# Single-residue replacements in a minibinder for an archaeal pterin dehydratase

## Target and site

The target is 4a-hydroxytetrahydrobiopterin dehydratase from Methanobacteriales, an enzyme of pterin cofactor recycling; the chain used may be one domain of the full protein.

Target sequence: MSNTKLLNHEKIKKRASELENWTVSENHHLSGVFLFNDLASSMHFAVKVGKIAEEMHHDPDMSIGAGKVELIIFTKDVGGLTDLDFDFAKKVEDIIGLNSKS

The site combines three kinds of surface. Target helices supply L39, S41, M43, H44, V47, K51 and E54, a face that is greasy in the middle and polar or charged towards its edges. A target strand, D61 to I64, offers an exposed backbone, and nearby loops contribute D38, D59, P60 and G65.

The binder is a 78-residue minibinder with a short N-terminal strand followed by two helices.

Starting design: DPFFTLNLKHINLDILARFIEEIIEEIEEAIRYIRRNGGDGDGYSREALKKLERRLEKAREALEIVKEIKEKRAEKRQ

Predicted structure:
């Protein structure tokens, strides 16, 4: 849990610039919307996100639909965004590269 | 159907696995139906089967990932 300190506005801005598929809301959480052609693809992505969450011991809120997965992540213990949240978001973006080839 | 969503605040592996199993069963039924009614012998049936087989592969891989996570959790609790 070394990356669980609350980030200031400057660090949030810098870390957010490193992401392509996530939105920072009110310096409090990251939101991502990921689109797919069918439910099998949405579920496949969702379980890969679940694997990342297990490995990092850090869970997103997840909404899984037939053509869409929505994610929200932040660090509840500190009430905002930490490096752990941004590291999580980046690992999820790595999945997108693999899913786009299918 | 477009309003169906599964909302999770925490990863629930049993719910995910059951949902994936239902997806697999649905795809397998569709494949059986096409093979029974057209088979591999015409172009439309071949394209439909190819799409369904890709979806089935994704769903099966998703289920294997869930099983792997469950196995790792069980090992840690020893």
């Amino acid at each position: 849990m070394s990356n669980t300190k609350l980030l200031n506005h400057e660090k949030i801005k810098k870390r957010a610039s490193e992401l392509e598929n996530w939105t920072v809301s009110e310096n409090h959480h990251l939101s991502g919307v990921f689109l797919f052609n069918d439910l099998a693809s949405s579920m496949h992505f969702a379980v890969k996100v679940g694997k990342i969450a297990e490995e990092m011991h850090h869970d997103p809120d997840m909404s899984i639909g037939a053509g869409k997965v929505e994610l929200i992540i932040f660090t509840k213990d500190v009430g905002g965004l930490t490096d752990l949240d941004f590291d999580f978001a980046k690992k999820v973006e790595d999945i997108i590269g693999l899913n786009s080839k299918s | 159907d477009p309003f169906f969503t599964l909302n999770l605040k925490h990863i629930n592996l049993d719910i995910l696995a059951r949902f994936i199993e239902e997806i697999i069963e649905e795809i397998e039924e569709a494949i059986r139906y096409i093979r029974r009614n057209g088979g591999d012998g015409d172009g439309y049936s071949r394209e439909a089967l190819k799409k369904l087989e890709r979806r089935l592969e994704k769903a099966r891989e998703a289920l294997e990932i869930v099983k792997e996570i469950k196995e790792k959790r069980a090992e840690k609790r020893q």

In the starting model, the binder's L6 and L8 form backbone hydrogen bonds with the target's I64 and M62. Binder helix 1 places L16, F19, I20 and I23 around the target's M43. Binder helix 2 runs from R55, which forms a salt bridge with the target's D38, to R73, which does the same with the target's E54.

No measured affinities support what follows: the structures and the binding outcomes are all computed. Each candidate carries one replacement and is compared with the running best, which at the outset is the starting design.

## V66H

V66 sits on binder helix 2, where its small aliphatic side chain packs against the target's V47. This candidate replaces it with histidine. It is predicted to bind far worse, and the starting design remains the running best. H66 keeps only a marginal contact with V47, and neighbouring contacts thin out too: K58 no longer packs on the target's S41, nor I65 on the target's K51. A likely reason is that a polar ring is a poor partner for an aliphatic valine.

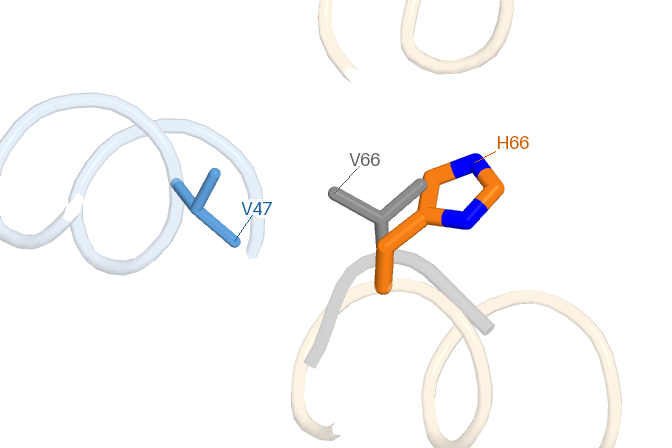
V66H in close-up, with the old side chain in gray, the new one in orange and the target's V47 in blue. These views use one predicted model apiece and draw its polar contacts as dashes; the discussion ignores those that don't recur across predictions.

## I23V

I23, on binder helix 1, packs against the target's L39, A40 and M43. Valine keeps the branched shape but is one carbon shorter. The prediction is again far worse binding, so the running best does not change. V23 touches only M43. The binder strand also loses the backbone hydrogen bonds of L6 and L8 and the N7 hydrogen bond to the target's S63, while F3 gains packing on the target's G65. The shorter side chain probably fills the helix contact less well; whether that causes the losses in the strand is unclear.

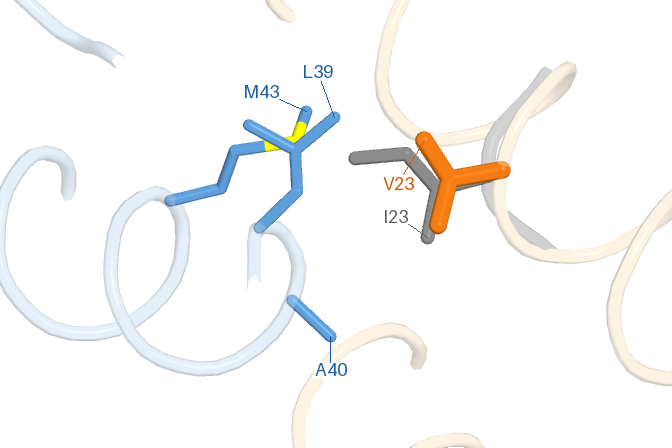
Close-up of I23V with the target's L39, A40 and M43.

## K9I

K9 lies in the loop after the binder strand and makes only slight contact with the target's P60 and D61. The replacement exchanges its positive charge for a hydrophobic side chain. This candidate is predicted to bind about as well as the running best, and it is not carried forward. I9 packs on the target's D59, but the backbone hydrogen bond between L6 and the target's I64 disappears, as does I11's packing on the target's G50. An isoleucine probably gains little from an acidic neighbour, which would fit the flat result.

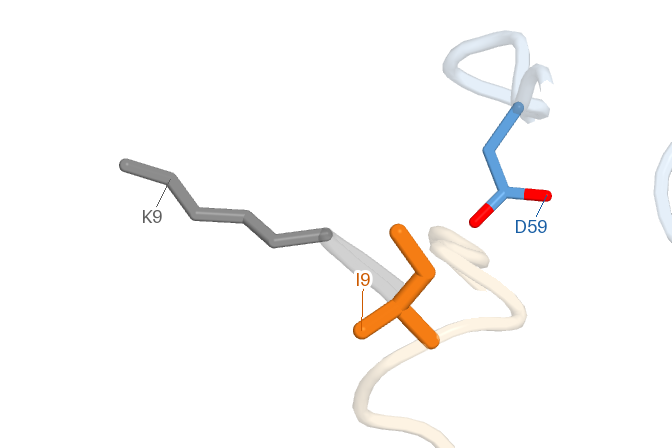
K9I in close-up beside the target's D59, with the old binder laid onto the new pose.

## R55F

R55, on binder helix 2, packs on the target's D38 and forms a salt bridge with it. Phenylalanine is also large, but carries no charge. The candidate is predicted to bind far worse, and the running best stands. The model does not settle on a reliable placement for this binder, so its new contacts cannot be read. The plainest inference is that losing the positive charge opposite an aspartate is costly.

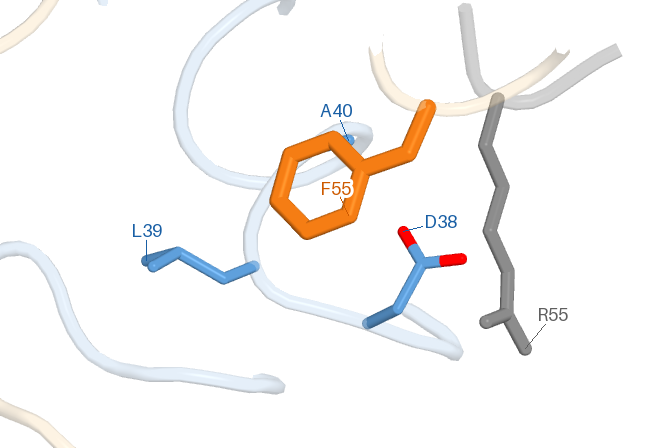
Close-up of R55F with the target's D38, L39 and A40.

## L6F

L6, in the binder strand, packs on the target's I64 and shares a backbone hydrogen bond with it. Phenylalanine puts a larger, aromatic side chain in the same place. This candidate is predicted to bind better, and it becomes the running best. F6 packs on both M62 and I64 of the target, and its backbone hydrogen bond now goes to M62. The whole pose shifts: F3 gains a backbone hydrogen bond with I64 and packs on the target's L39 and G65, while N7's hydrogen bond to S63, L8's backbone bond with M62 and I11's packing on G50 are lost. The broader hydrophobic contact may explain the gain, though the shift makes it hard to separate from the other changes.

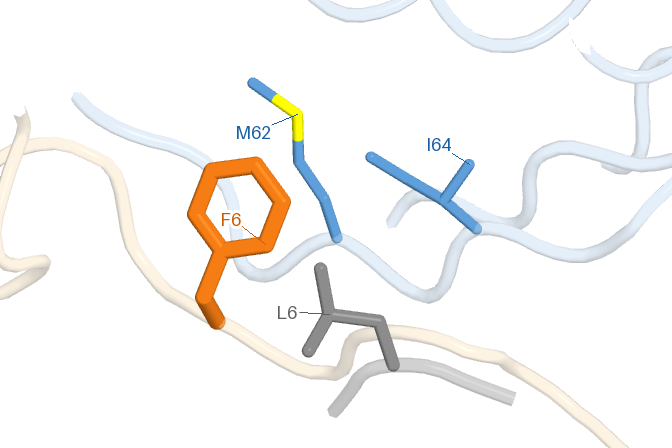
L6F in close-up with the target's M62 and I64, the old binder laid onto the new pose.

## L8W

In the shifted pose, L8 sits in the loop after the binder strand and packs on the target's G50 and E54. Tryptophan is much larger, and its ring can also form a hydrogen bond. The candidate is predicted to bind far better and takes over as the running best, now carrying L6F and L8W. W8 packs on G50, A53, D59, P60 and M62 of the target. Its side chain hydrogen-bonds to E54 and to the backbone of G50, and its own backbone pairs with that of P60. N7 gives up a hydrogen bond to the backbone of P60. The likely reason is that one large aromatic side chain covers much more of this surface while also satisfying polar groups.

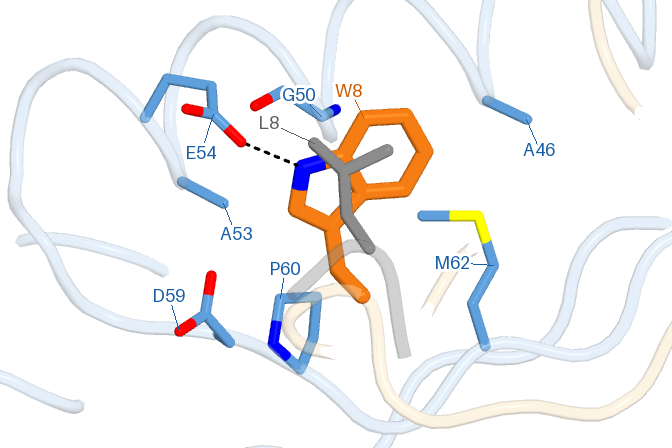
Close-up of L8W among the target's A46, G50, A53, E54, D59, P60 and M62.

## A59G

A59, on binder helix 2, only grazes the target's A40. Glycine removes its methyl group. The predicted binding is about the same, and the running best is kept. G59 has no lasting contact with the target, and F4 no longer packs on the target's M43. Since the alanine contributes so little contact, its removal probably has little to disturb.

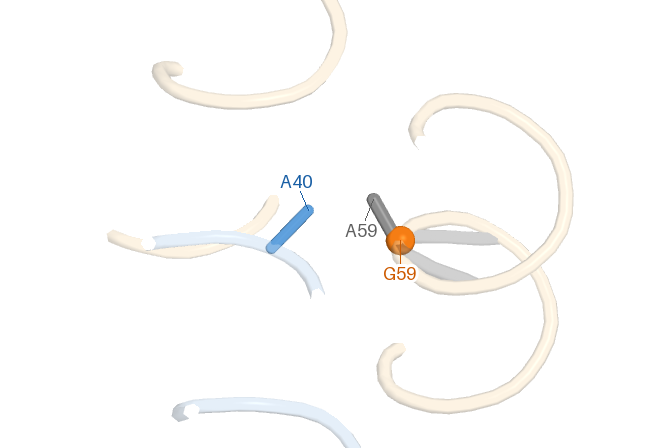
A59G in close-up beside the target's A40.

## F3V

F3, near the start of the binder strand, packs on the target's L39, G65 and A66 and shares a backbone hydrogen bond with I64. Valine is much smaller. No clear change in binding is predicted, and the replacement is not adopted. V3 keeps the backbone hydrogen bond but loses all the listed packing. The retained backbone pairing may be what matters most here.

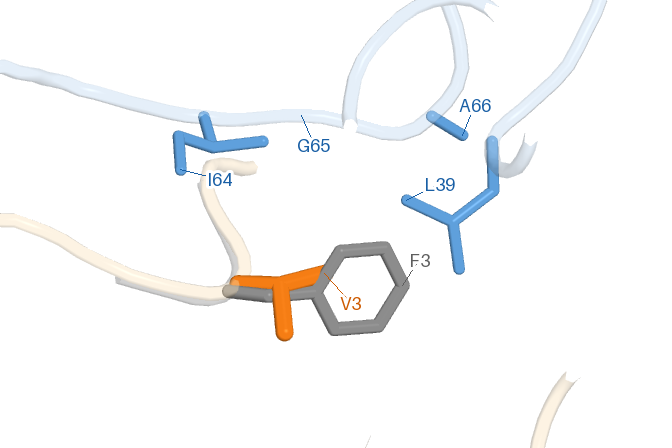
Close-up of F3V with the target's L39, I64, G65 and A66.

## I20V

I20, on binder helix 1, packs on the target's M43. Valine trims it by one carbon. The candidate is predicted to bind about as well as the running best, which stays in place. V20 still packs on M43, so the smaller aliphatic side chain appears sufficient.

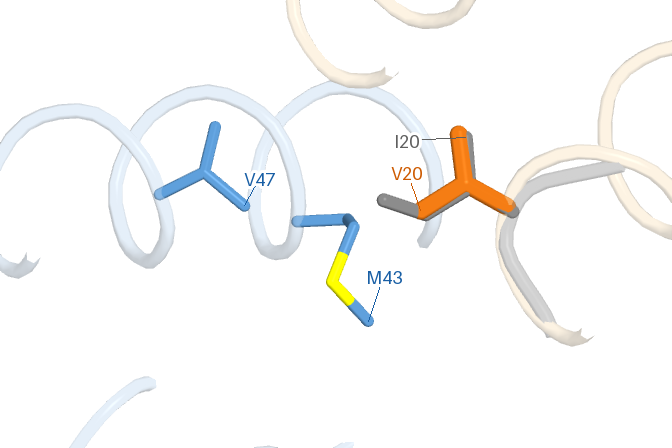
I20V in close-up with the target's M43 and V47.

## L16M

L16, one turn earlier on binder helix 1, also packs on the target's M43. Methionine is similarly hydrophobic but unbranched and more flexible. Predicted binding is essentially unchanged, and the running best is retained. M16 keeps the contact with M43, although F4 loses its own. Similar size and greasiness probably make the two side chains interchangeable.

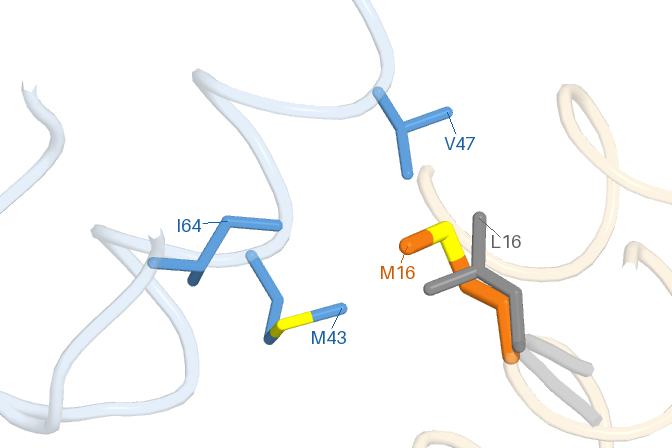
Close-up of L16M with the target's M43, V47 and I64.

## F4E

F4, in the binder strand, packs on the target's M43 and I64 and has a backbone hydrogen bond with I64. Glutamate replaces the aromatic ring with a negative charge. Even so, the candidate is predicted to bind about equally well, and the running best does not move. E4 has only faint contact with the target's M62 and S63. F3 turns to pack on M43 and I64, leaving L39, G65 and A66. This substitution of one phenylalanine for another may offset the loss.

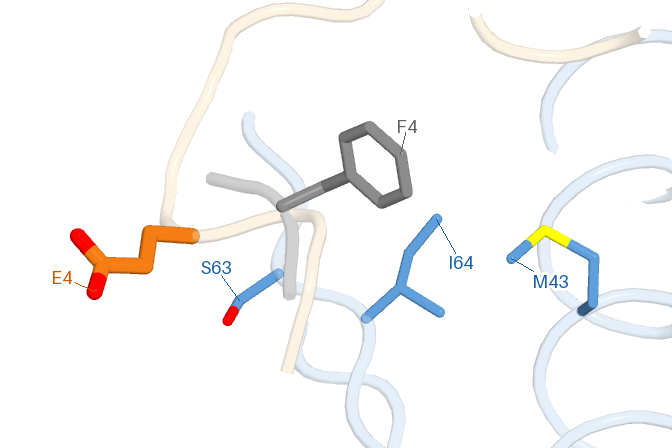
F4E in close-up with the target's M43, S63 and I64.

## I69V

I69, towards the end of binder helix 2, packs on the target's E54. Valine is slightly shorter. Binding is predicted to be about the same, so I69 stays. V69 makes the same contact, which suggests that the extra carbon adds little.

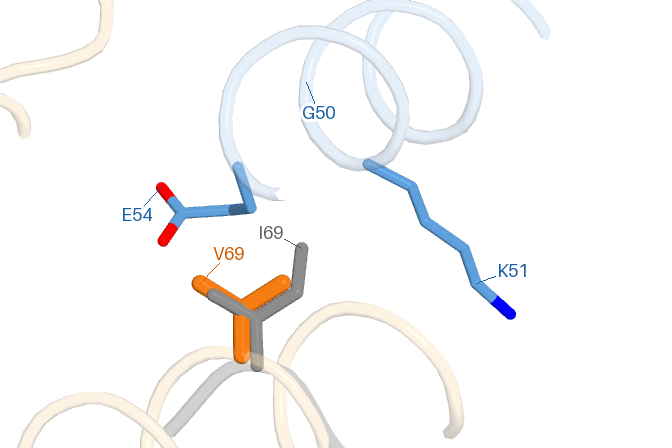
Close-up of I69V with the target's G50, K51 and E54.

## A62L

A62, in the middle of binder helix 2, packs on the target's H44 and V47. Leucine adds considerable bulk. This candidate is predicted to bind far worse, and the running best is unchanged. L62 still packs on H44 and V47, but contacts elsewhere are lost: I20 with M43, R55's packing on D38, and K58's hydrogen bond to S41. The larger side chain probably crowds a place where the helices lie close.

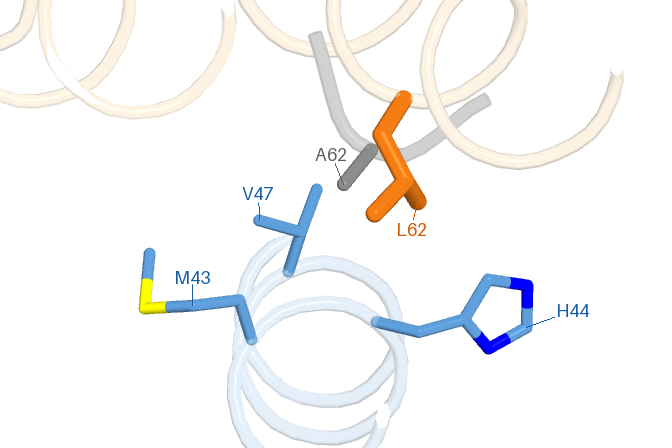
A62L in close-up with the target's M43, H44 and V47.

## I20L

Position 20 returns with leucine, the same size as isoleucine but branched differently; I20 packs on the target's M43. The candidate is predicted to bind about as well as the running best and is not carried forward. L20 also packs on M43, while I23 loses its contact with that residue. As with valine, an aliphatic side chain here seems to be enough.

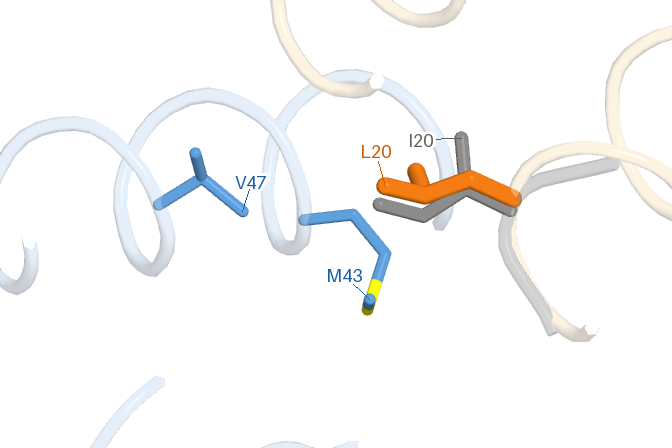
Close-up of I20L with the target's M43 and V47.

## L16F

L16, which packs on the target's M43, is now replaced by the larger, aromatic phenylalanine. Predicted binding is again about the same, and L16 is kept. F16 reaches V47 and I64 as well as M43, and N7 gains a hydrogen bond to the backbone of P60, but I23 no longer packs on M43. The added contacts may be offset by that loss.

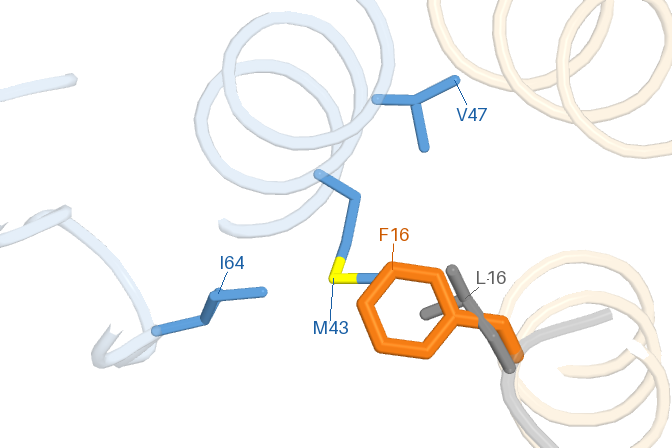
L16F in close-up with the target's M43, V47 and I64.

## F3L

F3, with its packing on the target's L39, G65 and A66 and its backbone hydrogen bond to I64, is replaced by leucine. The candidate is predicted to bind about as well as the running best, which keeps F3. L3 holds the contact with L39 and the backbone hydrogen bond but loses G65 and A66. As with valine, the preserved backbone pairing may cushion the smaller side chain.

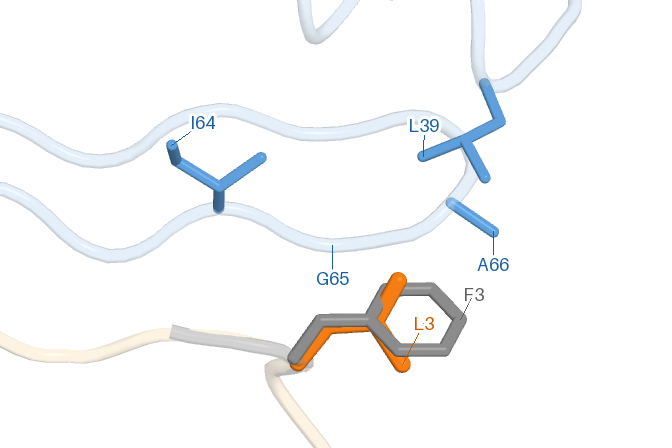
Close-up of F3L with the target's L39, I64, G65 and A66.

## The overall best design

The best design is the start plus L6F and L8W, and it is predicted to bind far better than the start.

Best design: DPFFTFNWKHINLDILARFIEEIIEEIEEAIRYIRRNGGDGDGYSREALKKLERRLEKAREALEIVKEIKEKRAEKRQ

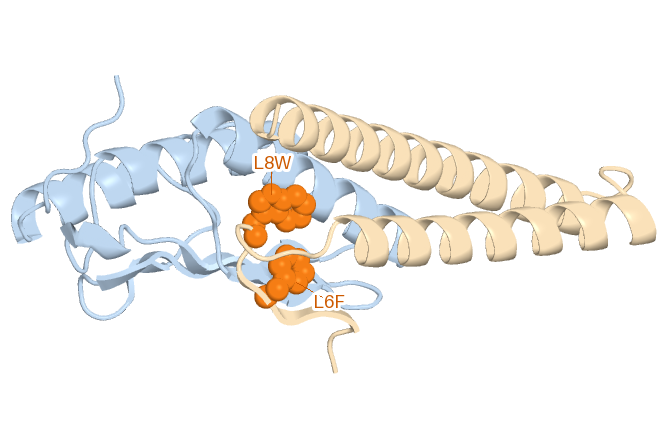
The whole complex, with the target in pale blue, the binder in pale orange and the side chains that differ from the start shown as orange spheres.

## What this target wants from a binder

The predictions favor a large aromatic side chain at binder position 8, where tryptophan spans the target's G50, A53, P60 and M62 and hydrogen-bonds to E54. They also favor phenylalanine at position 6, over M62 and I64, though its benefit comes with a shift of the whole pose.

On binder helix 2, the predictions favor a positive charge at position 55 facing D38, a small side chain at 62 against H44 and V47, and an aliphatic one at 66 over V47. Phenylalanine at 55, leucine at 62 and histidine at 66 are best avoided.

On binder helix 1, isoleucine at 23 is favored over the shorter valine. Positions 16 and 20, facing M43, accept several hydrophobic side chains, as does position 3 in the strand. Position 4 tolerates even glutamate, while 9, 59 and 69 are insensitive to the single replacement tried at each.

Other contacts in the model, such as K58 with S41, E61 with H44 and R73 with E54, look sensible by charge or polarity, but no replacement tests them.